Side-chain replacements in a minibinder against RimI

The target is the ribosomal protein S18 acetylase RimI from Myroides.

Target sequence: MTIRNAVSADIPQLQLIYQQQFQALQAYQPDYFKADLPAIDFLQETIDADDCEFIIAEDKGIIIGMVALFIEETLPYECFVPHRYLNFADIYVVPSYRNQAIGRQLIAEVKRWAATKKVDYIELLVLKQNVQAYELYLREAFEPVHTVMRYTIK

Starting binder sequence: RLREIEVPQASFNRALARNRRNQVPLPDGRTAVPVRLVLPEGRQLILLPSRSRDDEFLARDVFLRDPDGEVQRASEPARVDIRDGRVFVRARL

Modelled complex:
């Protein structure tokens, strides 16, 4: 197994991995997510730009995990302290490869990549139903900073 | 002053895809997914979409950032029209 930055040749497999991730999100919250394929130009632009990256885990030519990383800035409301941060937007490990520390290894690469950038923090969103991911992030020294609460009207 | 800022629809769609999972807090404690666009000459356009009202698409907040870091904020929600492969943002900056 190898962990590396994605290249353009990886785009077909990245599309398939994204489709699987969207299906998993849909399963967690079917009223709010649908499965879809990301546009090829989005994937290519992310690979080409220096303020974002896909990092992948590969086993014998097959992508088994990926993360998507985007450098962003806090919204410029006057009441916010300005920060430059890493949006840790996506992480996915193919189900048959889970519980093999691949998620932890990908997070280690995210931390290494962030250290090469001028960012103040790494931030992610985790769905409430994804308890295993939440516990992993706690072990990896992430802390919750914001919670969204919903009361559904029948 | 009312301005109309025009971007290619492909650029808008890529910005949507990039920010799809970047749900950020707003000053009122709610969250939004921003749309961040690179404009010519190093300027940035930042939109906070709101739900449509009737047939209008609105951005509840719009920011225009100059290359030197100066930020202008729209004084009211802005209309966003998508037509002919282009996106038009009409904002009072």
């Amino acid at each position: 197994m190898t962990i590396r930055n994605a290249v353009s040749a990886d785009i077909p497999q990245l599309q398939l991995i994204y489709q699987q991730q969207f299906q998993a999100l849909q399963a967690y919250q079917p009223d709010y997510f649908k499965a879809d394929l990301p546009a090829i130009d989005f994937l290519q632009e992310t690979i080409d730009a220096d303020d974002c990256e896909f990092i992948i885990a590969e086993d014998k030519g097959i992508i088994i995990g990926m993360v998507a990383l985007f450098i962003e800035e806090t919204l410029p409301y006057e009441c916010f302290v300005p920060h430059r941060y890493l949006n840790f937007a996506d992480i996915y490990v193919v189900p048959s490869y889970r519980n093999q520390a691949i998620g932890r290894q990908l997070i280690a690469e995210v931390k290494r990549w962030a250290a090469t950038k001028k960012v103040d923090y790494i931030e992610l969103l985790v769905l409430k139903q994804n308890v295993q991911a939440y516990e992993l992030y706690l072990r990896e020294a992430f802390e919750p900073v914001h919670t969204v609460m919903r009361y559904t009207i029948k | 002053r009312l301005r109309e800022i025009e971007v290619p629809q492909a650029s808008f769609n890529r910005a949507l895809a990039r920010n799809r999972r970047n749900q950020v807090p707003l000053p009122d404690g709610r969250t939004a997914v921003p749309v961040r666009l690179v404009l010519p000459e190093g300027r940035q356009l930042i939109l906070l979409p709101s739900r449509s009202r009737d047939d209008e698409f609105l951005a509840r907040d719009v920011f225009l950032r100059d290359p030197d870091g100066e930020v202008q904020r729209a004084s009211e929600p802005a209309r966003v029209d998508i037509r002919d492969g282009r996106v038009f943002v009409r904002a009072r900056l």

All structures and binding changes described here are computed predictions, and none has been checked by experiment.

With the starting binder as the parent, glutamate in place of Gln23 raises predicted affinity for the target. This binder loop residue only grazes target Leu125 before and after, so the contacts do not explain why a negative charge helps. The design with Glu23 becomes the parent.

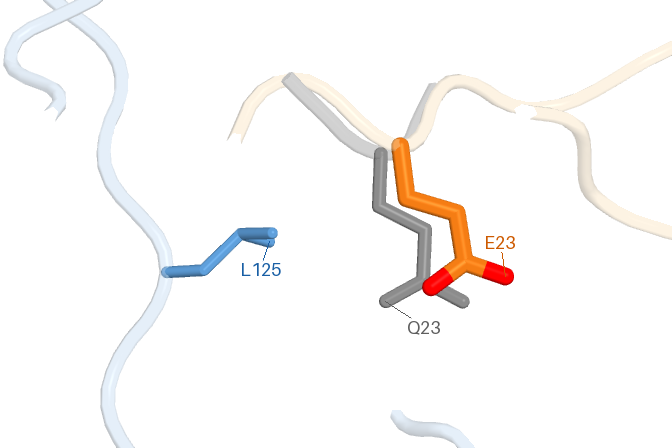
Glutamate in place of binder Gln23 is shown near target Leu125, with the old side chain gray, the new one orange and the target residue blue. Dashes in these pictures mark polar contacts in a single prediction; the text goes by what most predictions agree on, which may be fewer bonds.

The binder with proline in place of Val38 is predicted to be comparable to the parent. Neither side chain makes a lasting contact with the target from this strand position, and the parent is retained.

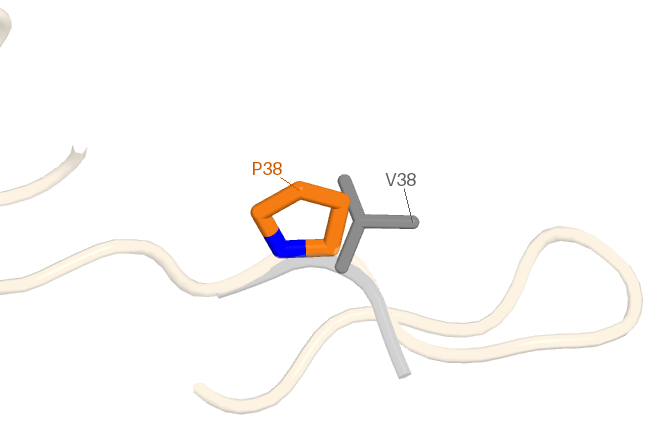
Proline replaces binder Val38, with no target residue near enough to draw.

Swapped into the parent together, tryptophan in place of Arg21, phenylalanine in place of Asn22 and arginine in place of Ile46 severely impair predicted binding. In the parent, loop residue Arg21 lies against target Leu25 and Ala89, while its neighbor Asn22 hydrogen-bonds to target Tyr85 and rests on Asn87. On a binder strand, Ile46 meets target Pro76. The new design cannot be placed reliably on the target. Bulky rings in the loop or a charge at a nonpolar contact could be responsible, but their effects cannot be separated.

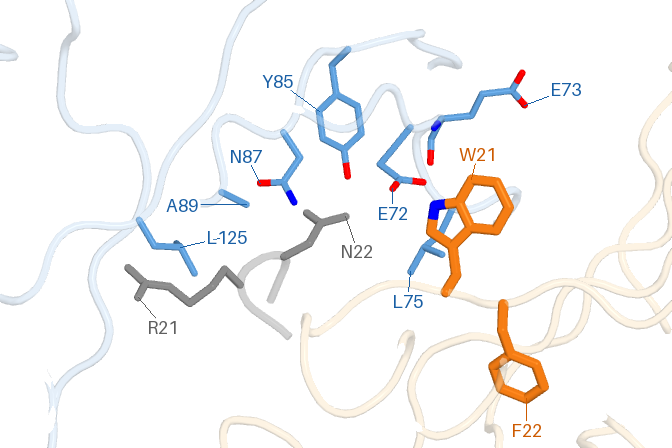
Tryptophan and phenylalanine in place of binder Arg21 and Asn22 are overlaid on the earlier pose, near target Tyr85, Asn87 and Ala89.

In comparison to the parent, the binder carrying leucine in place of Arg20 shows essentially no change in predicted affinity. From the binder's first helix, arginine touches target Phe22 and forms a salt bridge with Asp90. Leucine keeps no steady contact, and binder Arg21 also loses target Leu25. The contacts do not show why these losses are tolerated. Arg20 stays.

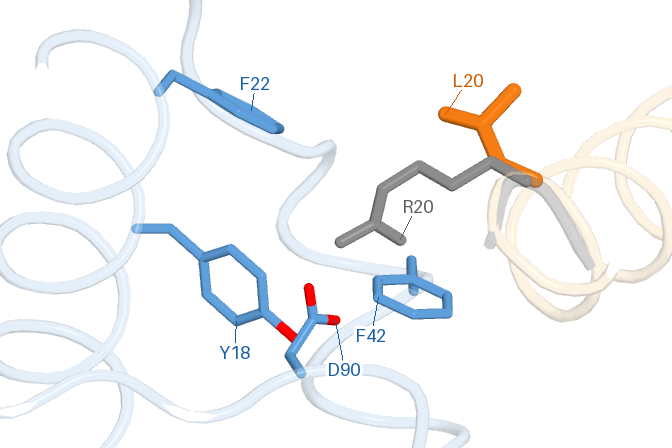
Leucine replaces binder Arg20 near target Tyr18, Phe22, Phe42 and Asp90.

With the parent as the baseline, serine in place of Asn22 sharply lowers predicted affinity. Serine hydrogen-bonds to target Glu72 and Asn87 but gives up the bond to Tyr85. Nearby, binder Arg18 loses its hydrogen bond to the backbone of target Ile71, and binder Arg20 loses target Phe22 and Asp90. The shorter side chain may find its new partners at the cost of unsettling the adjacent helix, so polarity alone appears insufficient here.

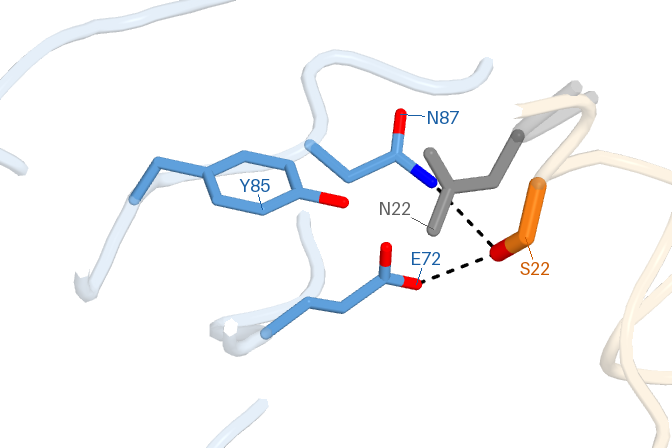
Serine replaces binder Asn22 beside target Glu72, Tyr85 and Asn87.

The binder with leucine in place of Pro49 is predicted to bind about as well as the parent. This strand position has no stable target contact in either form. Elsewhere, binder Leu48 gains contact with target Tyr77, while binder Pro34 and Arg36 lose their packing against target Leu75 and Glu72, respectively. The replacement is not carried forward.

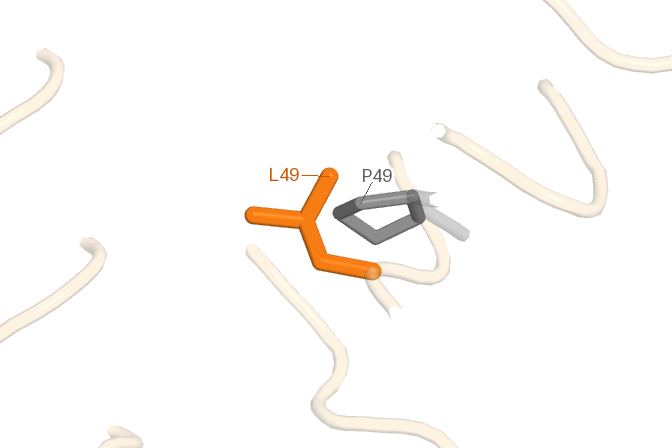
Leucine replaces binder Pro49, with no target residue in drawing range.

Introduced into the parent, lysine in place of Arg14 does not appreciably alter predicted binding. In the binder's first helix, arginine forms salt bridges with target Asp41 and Glu45 and lies against Asp41 and Phe42, whereas lysine only rests on Glu45. Binder Ala17 shifts from target Phe42 to Asp41, and binder Arg18 trades target Phe70 and Ile71 for Glu45 and Ala49. These new contacts, with the positive charge preserved, may offset the losses. The parent keeps Arg14.

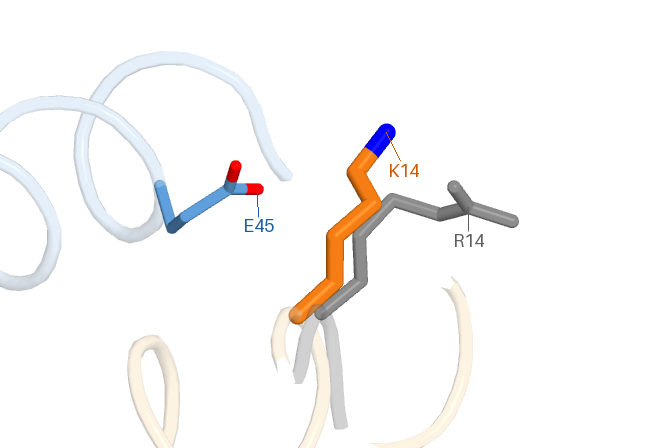
Lysine replaces binder Arg14 near target Glu45, with the old binder overlaid on the new pose.

In comparison to the parent, the binder carrying asparagine in place of Arg21, methionine in place of Arg43 and glutamine in place of Arg51 shows a gain in predicted affinity. Where Arg21 leaned on target Leu25 and Ala89, Asn21 keeps the Ala89 contact and adds hydrogen bonds to that residue's backbone and to target Asp90. Binder positions 43, on a strand, and 51, in a loop, have no steady target contact before or after. The small amide's hydrogen bonds are a plausible source of the gain, although no design tests it alone. All three replacements pass into the new parent.

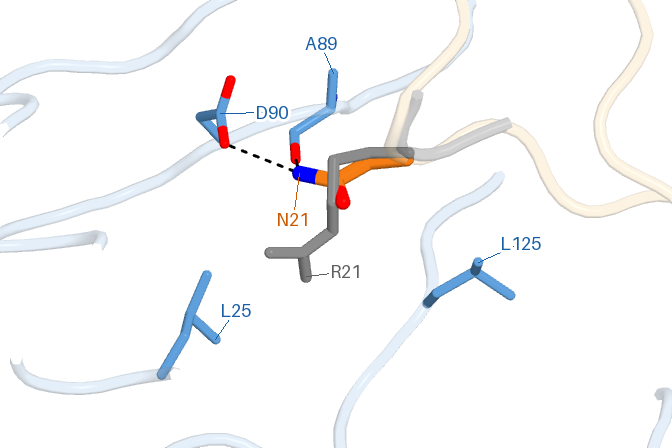
Asparagine replaces binder Arg21 among target Leu25, Ala89, Asp90 and Leu125.

With this parent as the baseline, histidine in place of Arg18, isoleucine in place of Val24 and phenylalanine in place of Leu26 greatly lower predicted affinity. The parent's helical Arg18 forms salt bridges with target Asp51 and Glu72, lies on Phe70 and hydrogen-bonds to the Ile71 backbone. Binder strand residues Val24 and Leu26 meet target Leu75 and Tyr77, respectively. No dependable bound arrangement emerges for the new design. Histidine, short and mostly uncharged, is unlikely to reproduce arginine's network, but the two larger strand residues may share the blame.

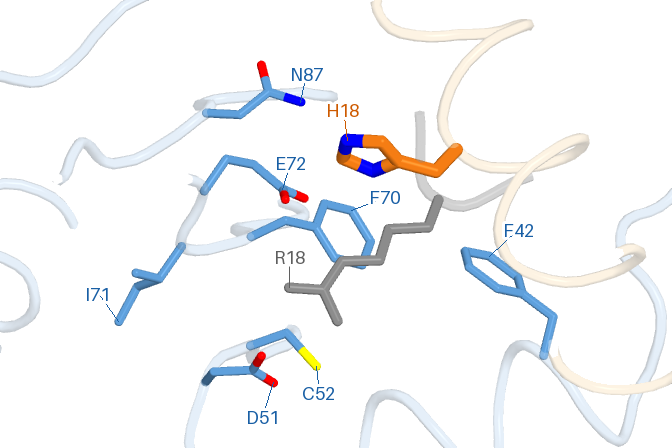
Histidine in place of binder Arg18 is overlaid on the earlier pose, near target Asp51, Phe70, Ile71 and Glu72.

The binder with aspartate in place of Ser52 is comparable to the parent in predicted affinity. Neither residue engages the target from this loop, which probably explains why the added charge matters little. Ser52 is retained.

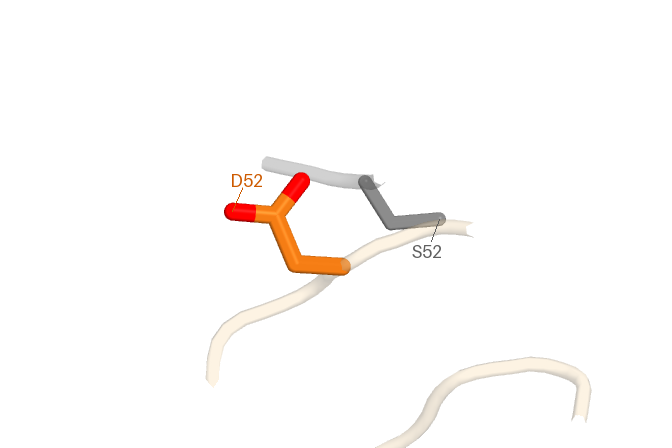
Aspartate replaces binder Ser52, with no target residue close enough to show.

Swapped into the parent, valine in place of Arg18 strongly impairs predicted binding. Valine touches target Phe42 and Phe70 but cannot form the salt bridges to Asp51 and Glu72 or the hydrogen bond to Ile71. Binder Arg14 also loses its hold on target Asp41. Nonpolar contact seems a poor substitute for a long, positive side chain at this acidic site.

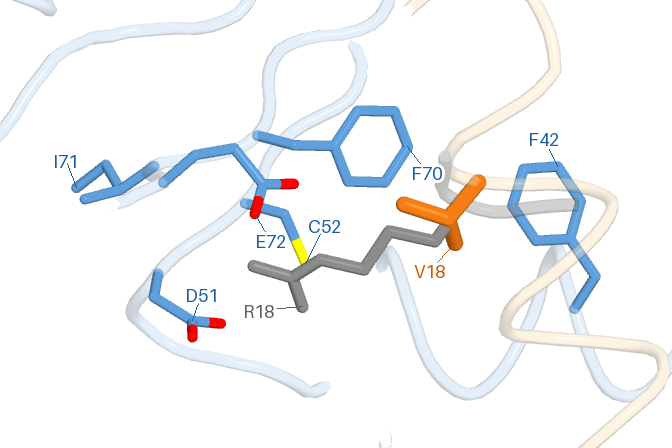
Valine replaces binder Arg18 near target Phe42, Asp51, Phe70, Ile71 and Glu72.

In comparison to the parent, the binder carrying valine in place of Arg20 shows a loss of predicted affinity. Contact with target Phe22 and the salt bridge to Asp90 both disappear. Leucine gave up the same contacts without penalty, so their loss cannot be the whole explanation. The difference may reflect valine's lower preference for helices, or the changed parent, which now has Asn21 next door.

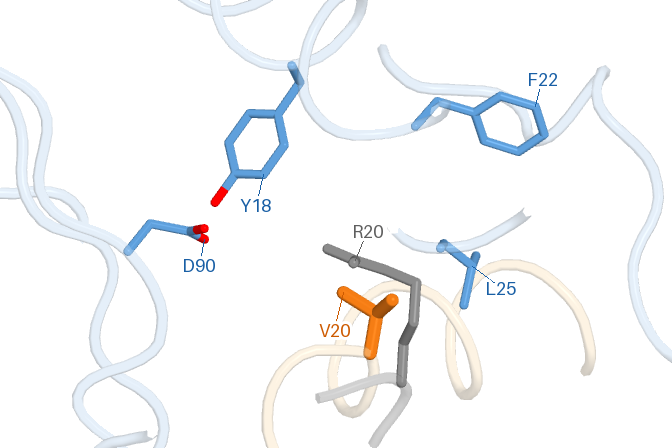
Valine replaces binder Arg20 near target Tyr18, Phe22, Leu25 and Asp90.

With the parent as the baseline, tryptophan in place of Asn21 lowers predicted affinity by a wide margin. The ring reaches target Leu25 and Phe33, but the hydrogen bonds to Ala89 and Asp90 vanish, as does the salt bridge from binder Arg20 to target Asp90. Arginine at position 21 was compatible with that bridge, which suggests that rigid bulk disturbs this loop more than length does.

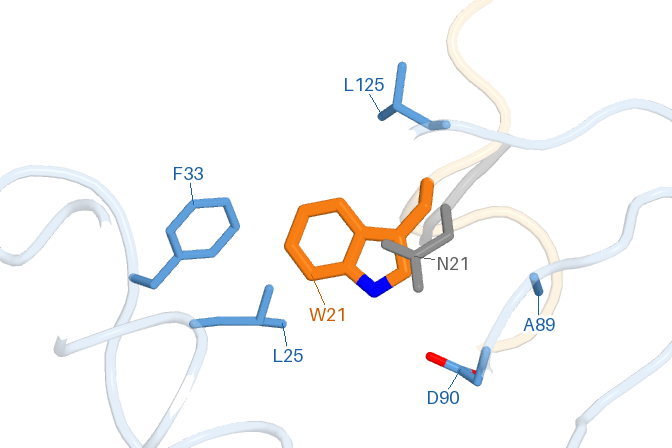
Tryptophan replaces binder Asn21 among target Leu25, Phe33, Ala89 and Asp90.

The binder with leucine in place of Asn22 is predicted to be far weaker than the parent. Leucine is similar in size and still lies against target Tyr85 and Asn87, but its side chain cannot hydrogen-bond. Binder Asn21 also loses its packing against target Ala89, and binder Arg14 loses target Asp41. Together with the serine result, this suggests that position 22 needs both the reach and the polarity of asparagine.

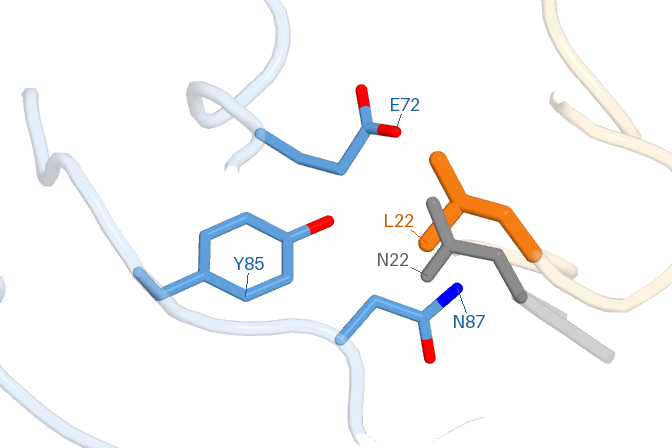
Leucine replaces binder Asn22 beside target Glu72, Tyr85 and Asn87.

Introduced into the parent together, tyrosine in place of Arg14, tyrosine in place of Arg20 and histidine in place of Pro25 severely impair predicted binding. Tyr14 rests on target Phe42 and Glu45 without the salt bridges to Asp41 and Glu45. Tyr20 only brushes target Phe22 and loses the bridge to Asp90. On a binder strand, His25 touches and hydrogen-bonds to target His146, whereas proline merely skimmed target Leu75 and Phe80. Removing two positive charges that face acidic residues may outweigh the new bond, though no single replacement can be blamed.

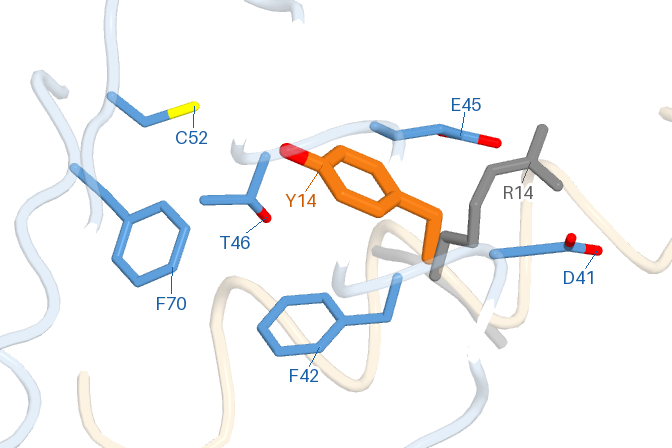
Tyrosine replaces binder Arg14 near target Asp41, Phe42 and Glu45.

In comparison to the parent, the binder carrying valine in place of Leu48 shows a gain in predicted affinity. Both side chains sit against target Leu75, so the contacts leave the gain unexplained. Valine's branched shape generally suits strands and may steady this one. The replacement is kept.

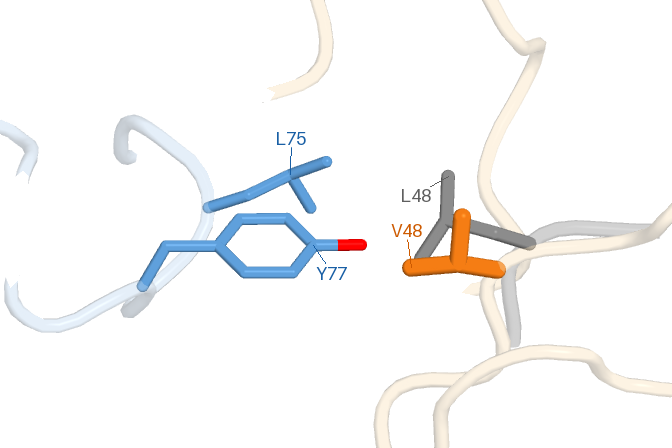
Valine replaces binder Leu48 beside target Leu75 and Tyr77.

This design is the best overall and is predicted to bind far better than the starting binder. It carries Asn21, Glu23, Met43, Val48 and Gln51.

Final binder sequence: RLREIEVPQASFNRALARNRNNEVPLPDGRTAVPVRLVLPEGMQLILVPSQSRDDEFLARDVFLRDPDGEVQRASEPARVDIRDGRVFVRARL

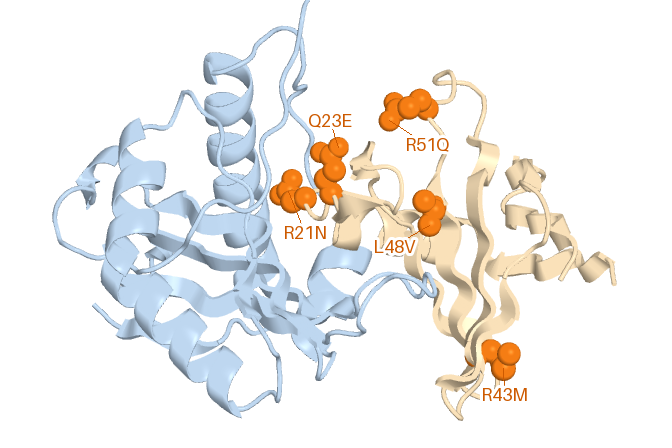
The final complex is shown with the target pale blue, the binder pale orange and the side chains that differ from the start as orange spheres.

The predictions favor a binder whose first helix presents positive side chains to the target's acidic residues. The clearest case is binder Arg18, which bridges target Asp51 and Glu72. Binder Arg14 pairs with target Asp41 and Glu45, and lysine is tolerated there. Binder Arg20 pairs with target Asp90 but appears less essential, since leucine is tolerated in an earlier parent. In the following loop, the predictions favor small amides, with binder Asn21 bonding to target Ala89 and Asp90, and binder Asn22 to target Tyr85.

The favored design also covers the target loop from Leu75 to Phe80 with nonpolar side chains, namely binder Val24, Leu26, Pro27, Pro34, Ile46, Val48, Phe63 and Val71. Binder Arg36, Asp61, Arg65 and Arg73 add contacts with target Glu72, Glu73 and Tyr77. Of these binder positions, only 48 is tested alone, and it prefers valine to leucine. At the edge of the interface, glutamate is preferred to glutamine at binder position 23. The replacements to avoid, by these predictions, are valine at 18 or 20, tryptophan at 21, and serine or leucine at 22, all of which give up a salt bridge or hydrogen bond found in the best design.